Side-chain requirements of a minibinder against phosphopantetheine adenylyltransferase

The site considered here on Alkalicoccobacillus phosphopantetheine adenylyltransferase poses a mixed chemical problem. A strand offers backbone hydrogen bonds, while the surface around it interleaves nonpolar side chains with charged ones. A binder must cover the former without stripping water from the latter at too great a cost.

The target sequence is: MMSLAVFPGSFDPITLGHLDILSRASTVFDEVRILLVHNSRKQTLFTVEERLQQIKEAVAHLPKVTVDSHEGLTIQYVTDHQGQAMIRGLRGTKDFEYEMQVAAINRKFNPNVETLFLATSGEFAFISSTIVKEAAKYKQALHELVPASVIQPLQDKF

The starting design, an 84-residue minibinder, is: GKIREEVVVFKFKDEQMKEFAALLYDLLDEIHEALDRYGEEPDIFIFLSLSKDKNKLKVKVKVKSKKAAKEIKKIFKEFKEEFQ

The predicted pose of the binder on its target:
Amino acid sequence: MMSLAVFPGSFDPITLGHLDILSRASTVFDEVRILLVHNSRKQTLFTVEERLQQIKEAVAHLPKVTVDSHEGLTIQYVTDHQGQAMIRGLRGTKDFEYEMQVAAINRKFNPNVETLFLATSGEFAFISSTIVKEAAKYKQALHELVPASVIQPLQDKF
Amino acid sequence: GKIREEVVVFKFKDEQMKEFAALLYDLLDEIHEALDRYGEEPDIFIFLSLSKDKNKLKVKVKVKSKKAAKEIKKIFKEFKEEFQ
Repeated sequence: MMSLAVFPGSFDPITLGHLDILSRASTVFDEVRILLVHNSRKQTLFTVEERLQQIKEAVAHLPKVTVDSHEGLTIQYVTDHQGQAMIRGLRGTKDFEYEMQVAAINRKFNPNVETLFLATSGEFAFISSTIVKEAAKYKQALHELVPASVIQPLQDKF
Repeated sequence: GKIREEVVVFKFKDEQMKEFAALLYDLLDEIHEALDRYGEEPDIFIFLSLSKDKNKLKVKVKVKSKKAAKEIKKIFKEFKEEFQ
């Protein structure tokens, strides 16, 4: 029986921190699906189509990683695709009470889905899409922050 | 290099959720301090399974150092005894 974990996010853009999480989750699950969750009300730097292409290129070297997009509740997607876990990046531990509350709400929808928290390794610690956008805005080098597929598109936005 | 895994499992009821979240903060701080002492990068997996009043949290730490693994195991034992 193949295990599937779903890593949801807006990925605007995908970063090397996100790739680190995917790589480490792949050591635990047979398949890891990066899930672009989008909301038409939210302003983003990249369109859904741009982000999907960037993600596909960024993860092409990861054999256990698959890509999809979803509008709506992440827990519904996980349920519909028989996912065993939802992956959450853990950059700090200060909001763990909040994360447990979110997990309790998701339990009401599907008590069979676990939540997996992963801490980003030190090399990639603190890389967020917000920090990456700021670095691009001020013309800083991006190769240690984002996958190669993101560099030129990100520079083009500023 | 050989990867070592240290694992601890906590079981708790819904009414203990706030207390357990506080315990988890302290546990993670001690794990990070131990990993730092041995020059290990954090590789920590926290599996949270919520089933009505039969909640389970599993913490798995991957380390390369035998000494780090031994210290993590000691930390896990201490926290498990404290939560009883």

All binding effects described here are inferred from computed structures, and none has been tested by experiment. In the starting model, the binder's second strand pairs with the target strand at T115 and F117, and its first helix lies over target F96, E97 and M100. Each trial makes one or more substitutions in the baseline, the best binder design so far, and is compared with it.

1. F45→L is predicted to diminish binding sharply. In the baseline, F45 projects from the binder's second strand against target R24, V28, L116 and L118. Leucine is also nonpolar, but probably lacks the breadth to span this patch. The variant cannot be placed reliably on the target, so its contacts are unknown, and F45 is kept.

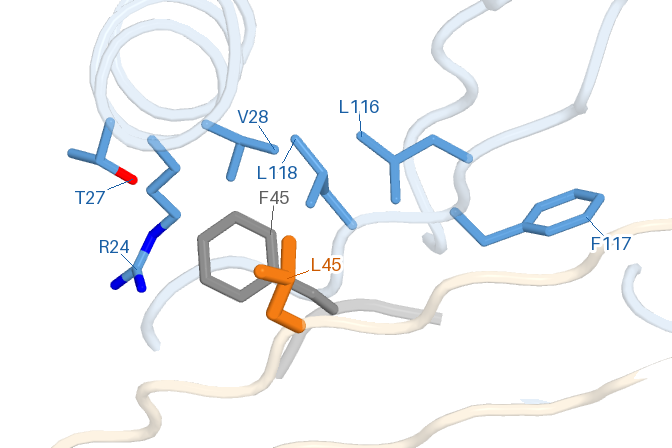
F45→L beside target R24, T27, V28 and L116 to L118, with the old side chain in gray, the new in orange and target residues in blue. Only one of the repeated predictions is pictured each time, with dashes for its possible hydrogen bonds; only those that persist from model to model count as bonds in the text.

2. F45→I + L57→A is predicted to diminish binding greatly and is discarded. Binder L57, on the third strand, has no consistent target contact, and the variant's bound position is uncertain. Losing the ring at position 45 would fit the first trial, although alanine at 57 could also loosen the binder's own packing.

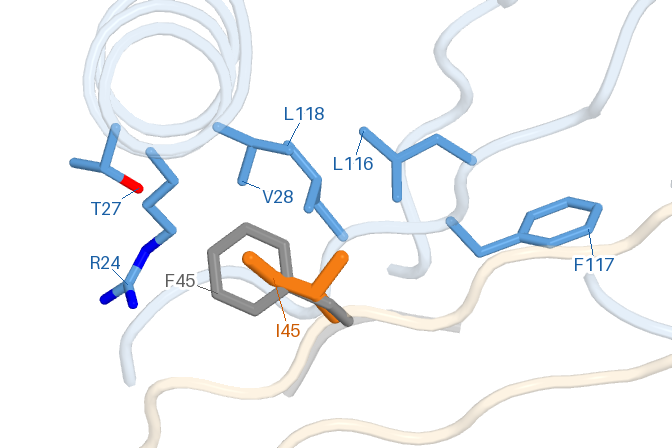
F45→I with target R24, T27, V28 and L116 to L118.

3. With Y25→T + I44→F, binding is predicted to diminish severely, and the baseline stands. Y25, on the binder's first helix, hydrogen-bonds to the backbone of target K94, D95 and F96, whereas binder I44 only grazes target R24 and F117 to A119. No dependable complex emerges for the variant. Threonine may be too short or phenylalanine too bulky, but the effects cannot be separated.

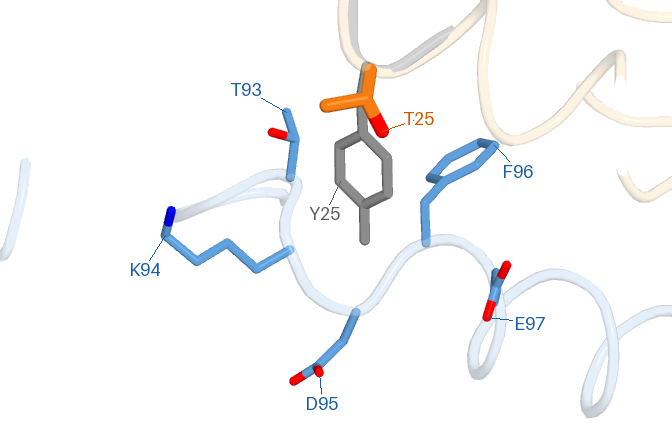
Y25→T, superimposed on the earlier design's pose, with target T93 to E97.

4. I46→Y is predicted to diminish binding by a wide margin and is not adopted. Binder I46 rests against target F96 and F117 and pairs with the F117 backbone. The model gives the variant no trustworthy placement, but a larger, hydroxyl-bearing ring plausibly fits badly where the chains meet so closely.

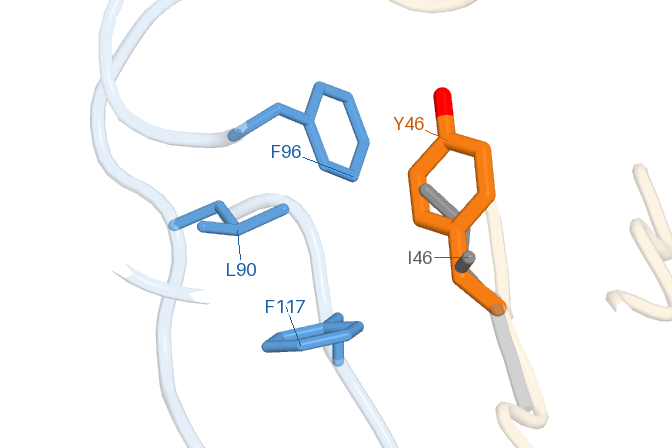
I46→Y among target L90, F96 and F117.

5. A21→I is predicted to leave binding about the same. Alanine on the binder's first helix contacts target E97, and isoleucine also reaches M100. Elsewhere, binder I44 gains a backbone hydrogen bond to target R24, while binder Y25 loses its packing against target K94 and its bond to the D95 backbone. Gains and losses may cancel, and alanine stays.

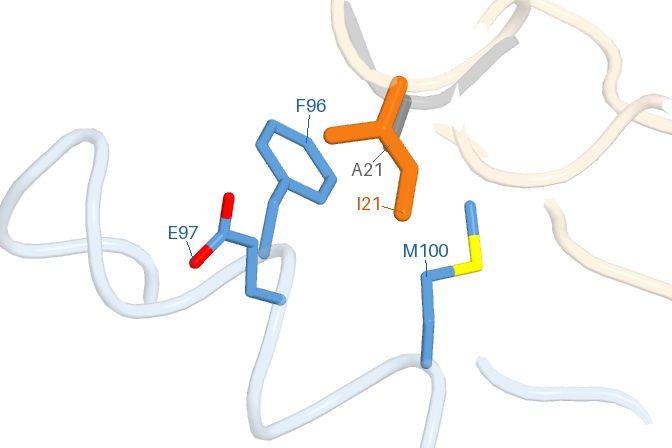
A21→I facing target F96, E97 and M100.

6. Made alone, I44→Y is predicted to diminish binding, so isoleucine is retained. Binder I44 lies on the second strand with only glancing target contacts, which do not explain the loss, and the variant's binding mode is unresolved. Together with trial 3, the result suggests that an aromatic ring suits this position poorly.

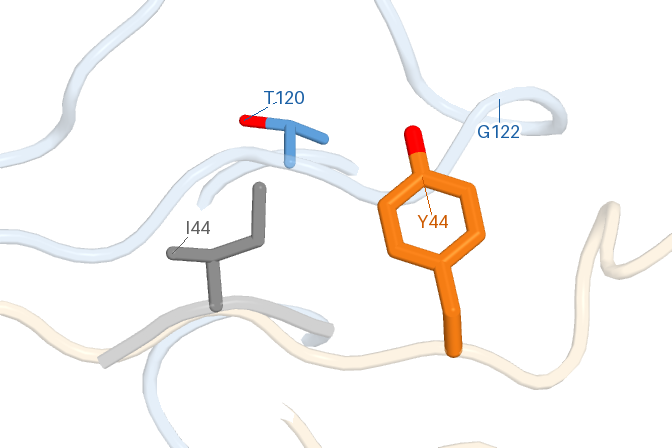
I44→Y, superimposed on the earlier design's pose, near target T120 and G122.

7. L48→I is predicted to diminish binding steeply. Binder L48 nestles against target M100 and F117 while its backbone pairs with target T115; the variant has no well-defined bound arrangement. Because the two side chains are isomers, shape is the likely cause, with branching next to the backbone perhaps spoiling the fit. Leucine remains.

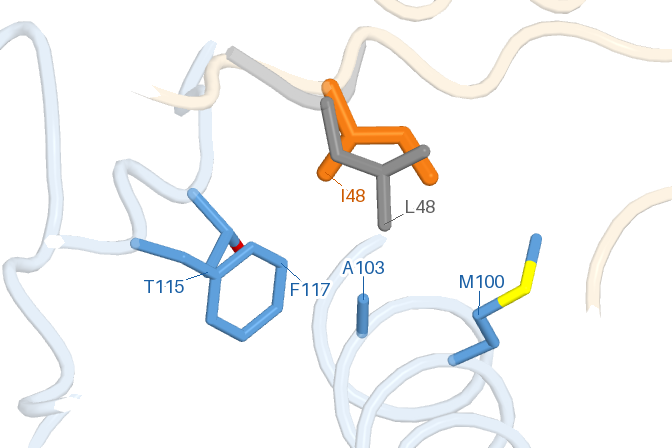
L48→I, superimposed on the earlier design's pose, with target M100, A103, T115 and F117.

8. For L24→F, predicted binding is essentially unchanged. Either side chain reaches from the binder's first helix to target F96, and binder Y25 loses its hydrogen bond to the target D95 backbone. A ring appears to be tolerated here without offering an advantage, and it is not carried forward.

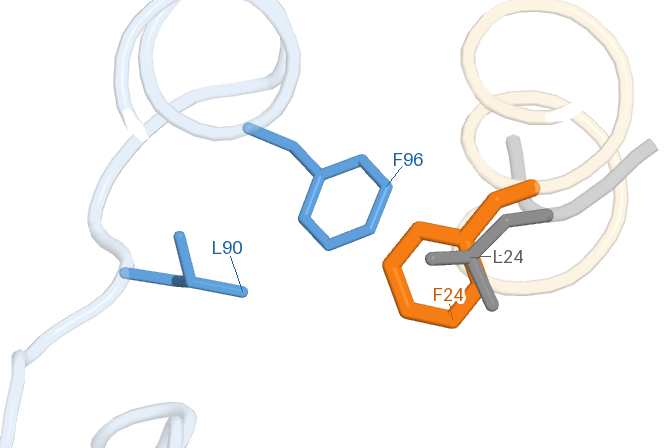
L24→F beside target L90 and F96.

9. D43→N + S51→G is predicted to boost binding, and the pair enters the baseline. On the binder's second strand, the salt bridge from D43 to target R24 becomes a hydrogen bond from asparagine. In the following loop, S51 only brushes target R107, whereas G51 bonds to it through the backbone, perhaps because glycine allows a more suitable turn. Binder Y25 meanwhile loses its hydrogen bonds to the target backbone. Neither substitution can be credited separately.

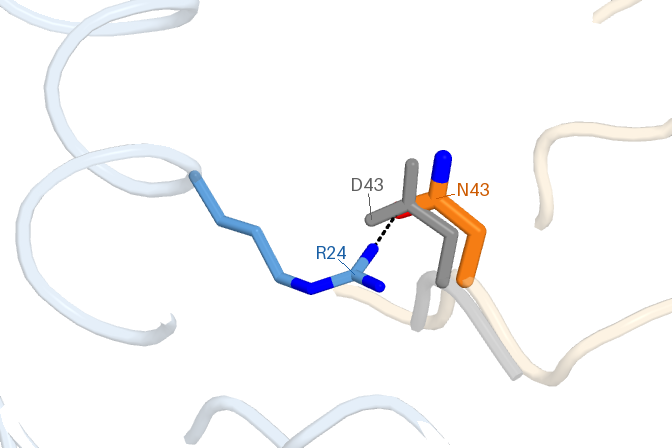
D43→N beside target R24.

10. Together, L28→M + L50→Y are predicted to diminish binding, and both are dropped. Methionine on the binder's first helix keeps leucine's contact with target F96 and adds T93. Tyrosine on the second strand retains packing against target A103, A104 and R107 and adds a hydrogen bond to the M100 backbone. Binder M17 also reaches target Q101. These added contacts do not account for the loss, which might reflect crowding or the cost of burying a hydroxyl.

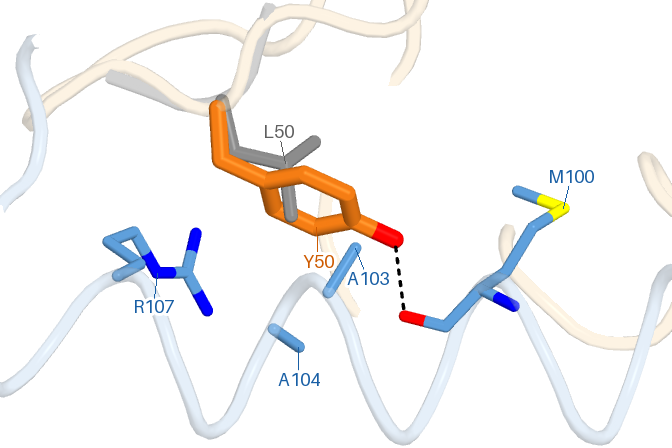
L50→Y with target M100, A103, A104 and R107.

11. Y25→K is predicted to boost binding and is carried forward. In this baseline, binder Y25 merely skims target K94 and F96, and lysine does the same, so the contacts leave the gain unexplained. Possibly a well-solvated, helix-favoring residue serves better than a tyrosine that no longer hydrogen-bonds to the target.

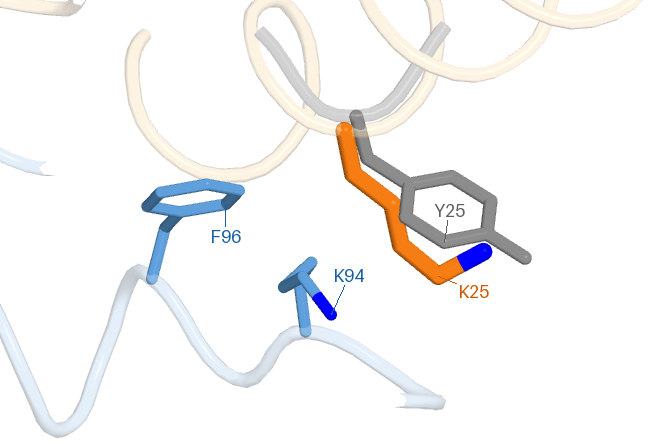
Y25→K near target K94 and F96.

12. The combination H32→E + S49→K is predicted to boost binding and joins the baseline. H32, on the binder's first helix, has no persistent target partner, whereas glutamate forms a salt bridge with target K94. On the second strand, lysine gives up serine's hydrogen bond to target E114 but still lies against that residue and extends to N112. Both new charges complement nearby target charges, which may explain the benefit, although their shares are unknown.

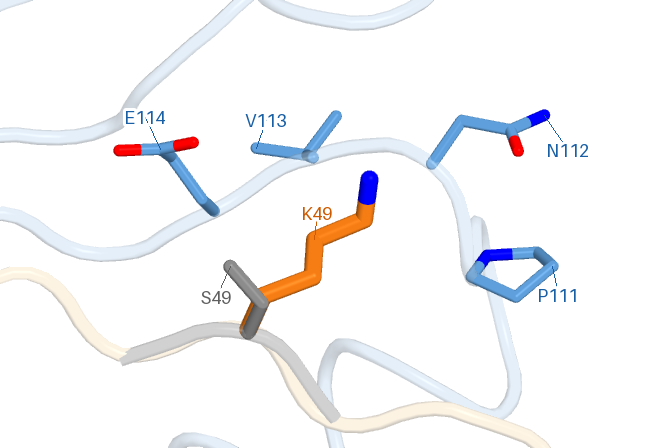
S49→K alongside target P111, N112, V113 and E114.

13. L57→S is predicted to make little difference to binding, and the baseline is retained. The faint contact between this third-strand position and target M100 disappears. Binder F12 also loses M100, while binder F47 gains contact with target E114. This tolerance suggests, without proving, that position 45 drives the loss in trial 2.

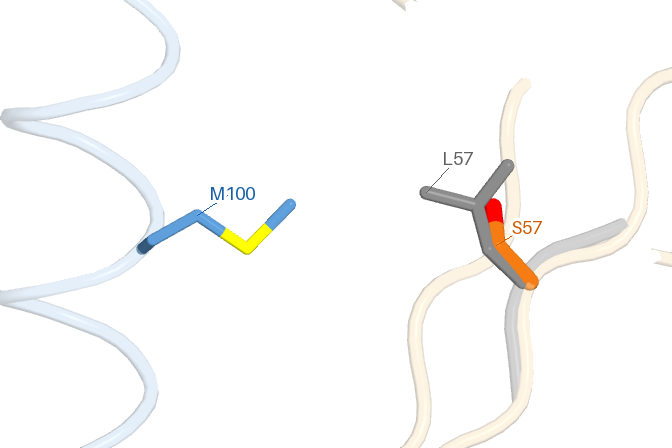
L57→S near target M100.

14. A21→E + K25→S, both on the binder's first helix, is predicted to diminish binding strongly and is set aside. Glutamate keeps alanine's contacts with target F96 and E97 and adds M100, but brings its negative charge close to that of E97. Serine retains only a marginal contact with target T93. Packing is also lost between binder K18, I46 and K49 and target E97, F96 and E114, respectively. Since isoleucine is tolerated at 21 in trial 5, repulsion seems likelier than bulk, though serine may contribute.

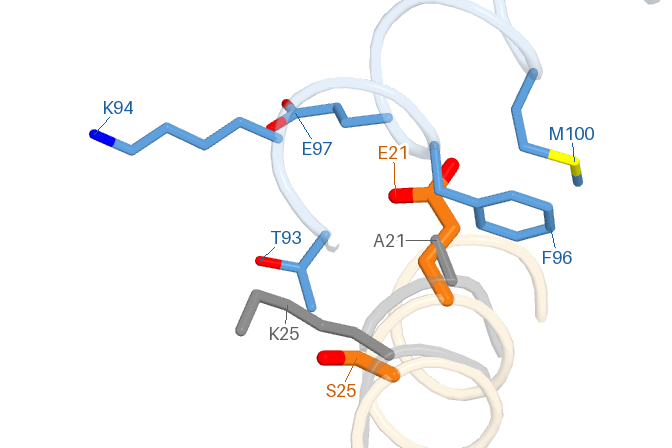
A21→E + K25→S with target T93, K94, F96, E97 and M100.

15. After L35→A + K54→I, predicted binding stays about level, and neither substitution is kept. Position 35 lies on the binder's first helix and position 54 in a loop. Neither engages the target consistently before or after, which probably explains the neutral result.

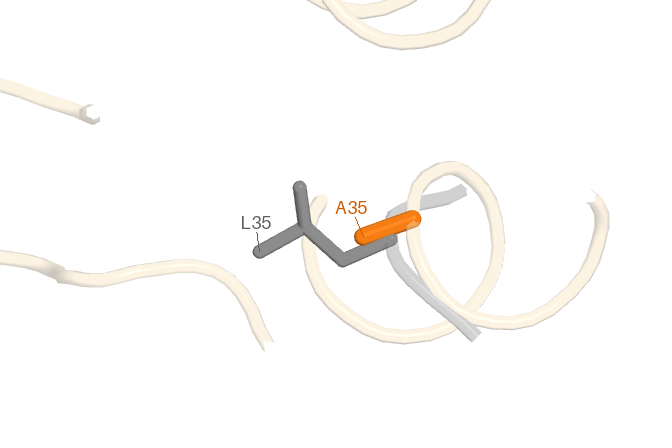
Close-up of L35→A, with no target residue near enough to be drawn.

The best design overall is that of trial 12, which carries Y25→K + H32→E + D43→N + S49→K + S51→G. Its interface is modeled with confidence, and it is predicted to bind far better than the starting design.

Its sequence is: GKIREEVVVFKFKDEQMKEFAALLKDLLDEIEEALDRYGEEPNIFIFLKLGKDKNKLKVKVKVKSKKAAKEIKKIFKEFKEEFQ

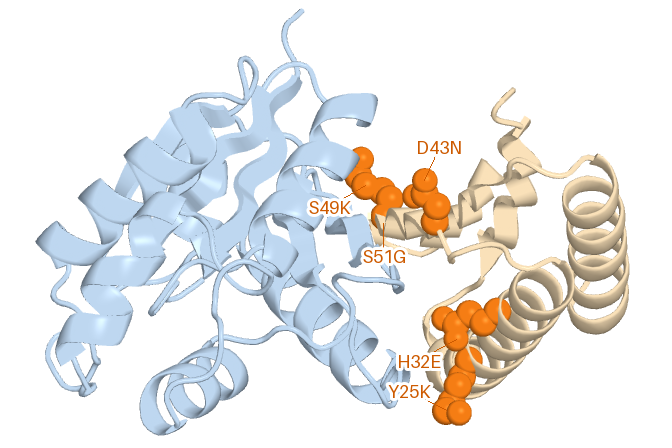
The whole final complex, with the target in pale blue, the binder in pale orange and side chains that differ from the start as orange spheres.

The predictions favor a binder strand that pairs with the target backbone at T115, F117 and A119 and presents closely fitted nonpolar side chains. Phenylalanine is preferred at binder position 45, over target V28, L116 and L118; isoleucine at 46, against target F96 and F117; and leucine at 48, against target M100 and F117. Binder F47 and L50 extend this surface, while F12, F20, A21, L24 and L28 cover the region around target F96 and M100, with room for larger nonpolar residues at 21 and 24.

Around this core, the predictions favor polar complementarity. Acidic binder D29 and E32 meet target K94, binder D14, N55 and the G51 backbone engage target R107, and binder N43 bonds to target R24. Lysine appears to suit binder position 49, beside target E114, and position 25, the only site where a gain is isolated. The models argue against smaller aliphatic residues at 45, tyrosine at 44 or 46 and isoleucine at 48. Less certainly, since the evidence comes from paired substitutions, they also disfavor methionine at 28 combined with tyrosine at 50, and a negative charge at 21 facing target E97.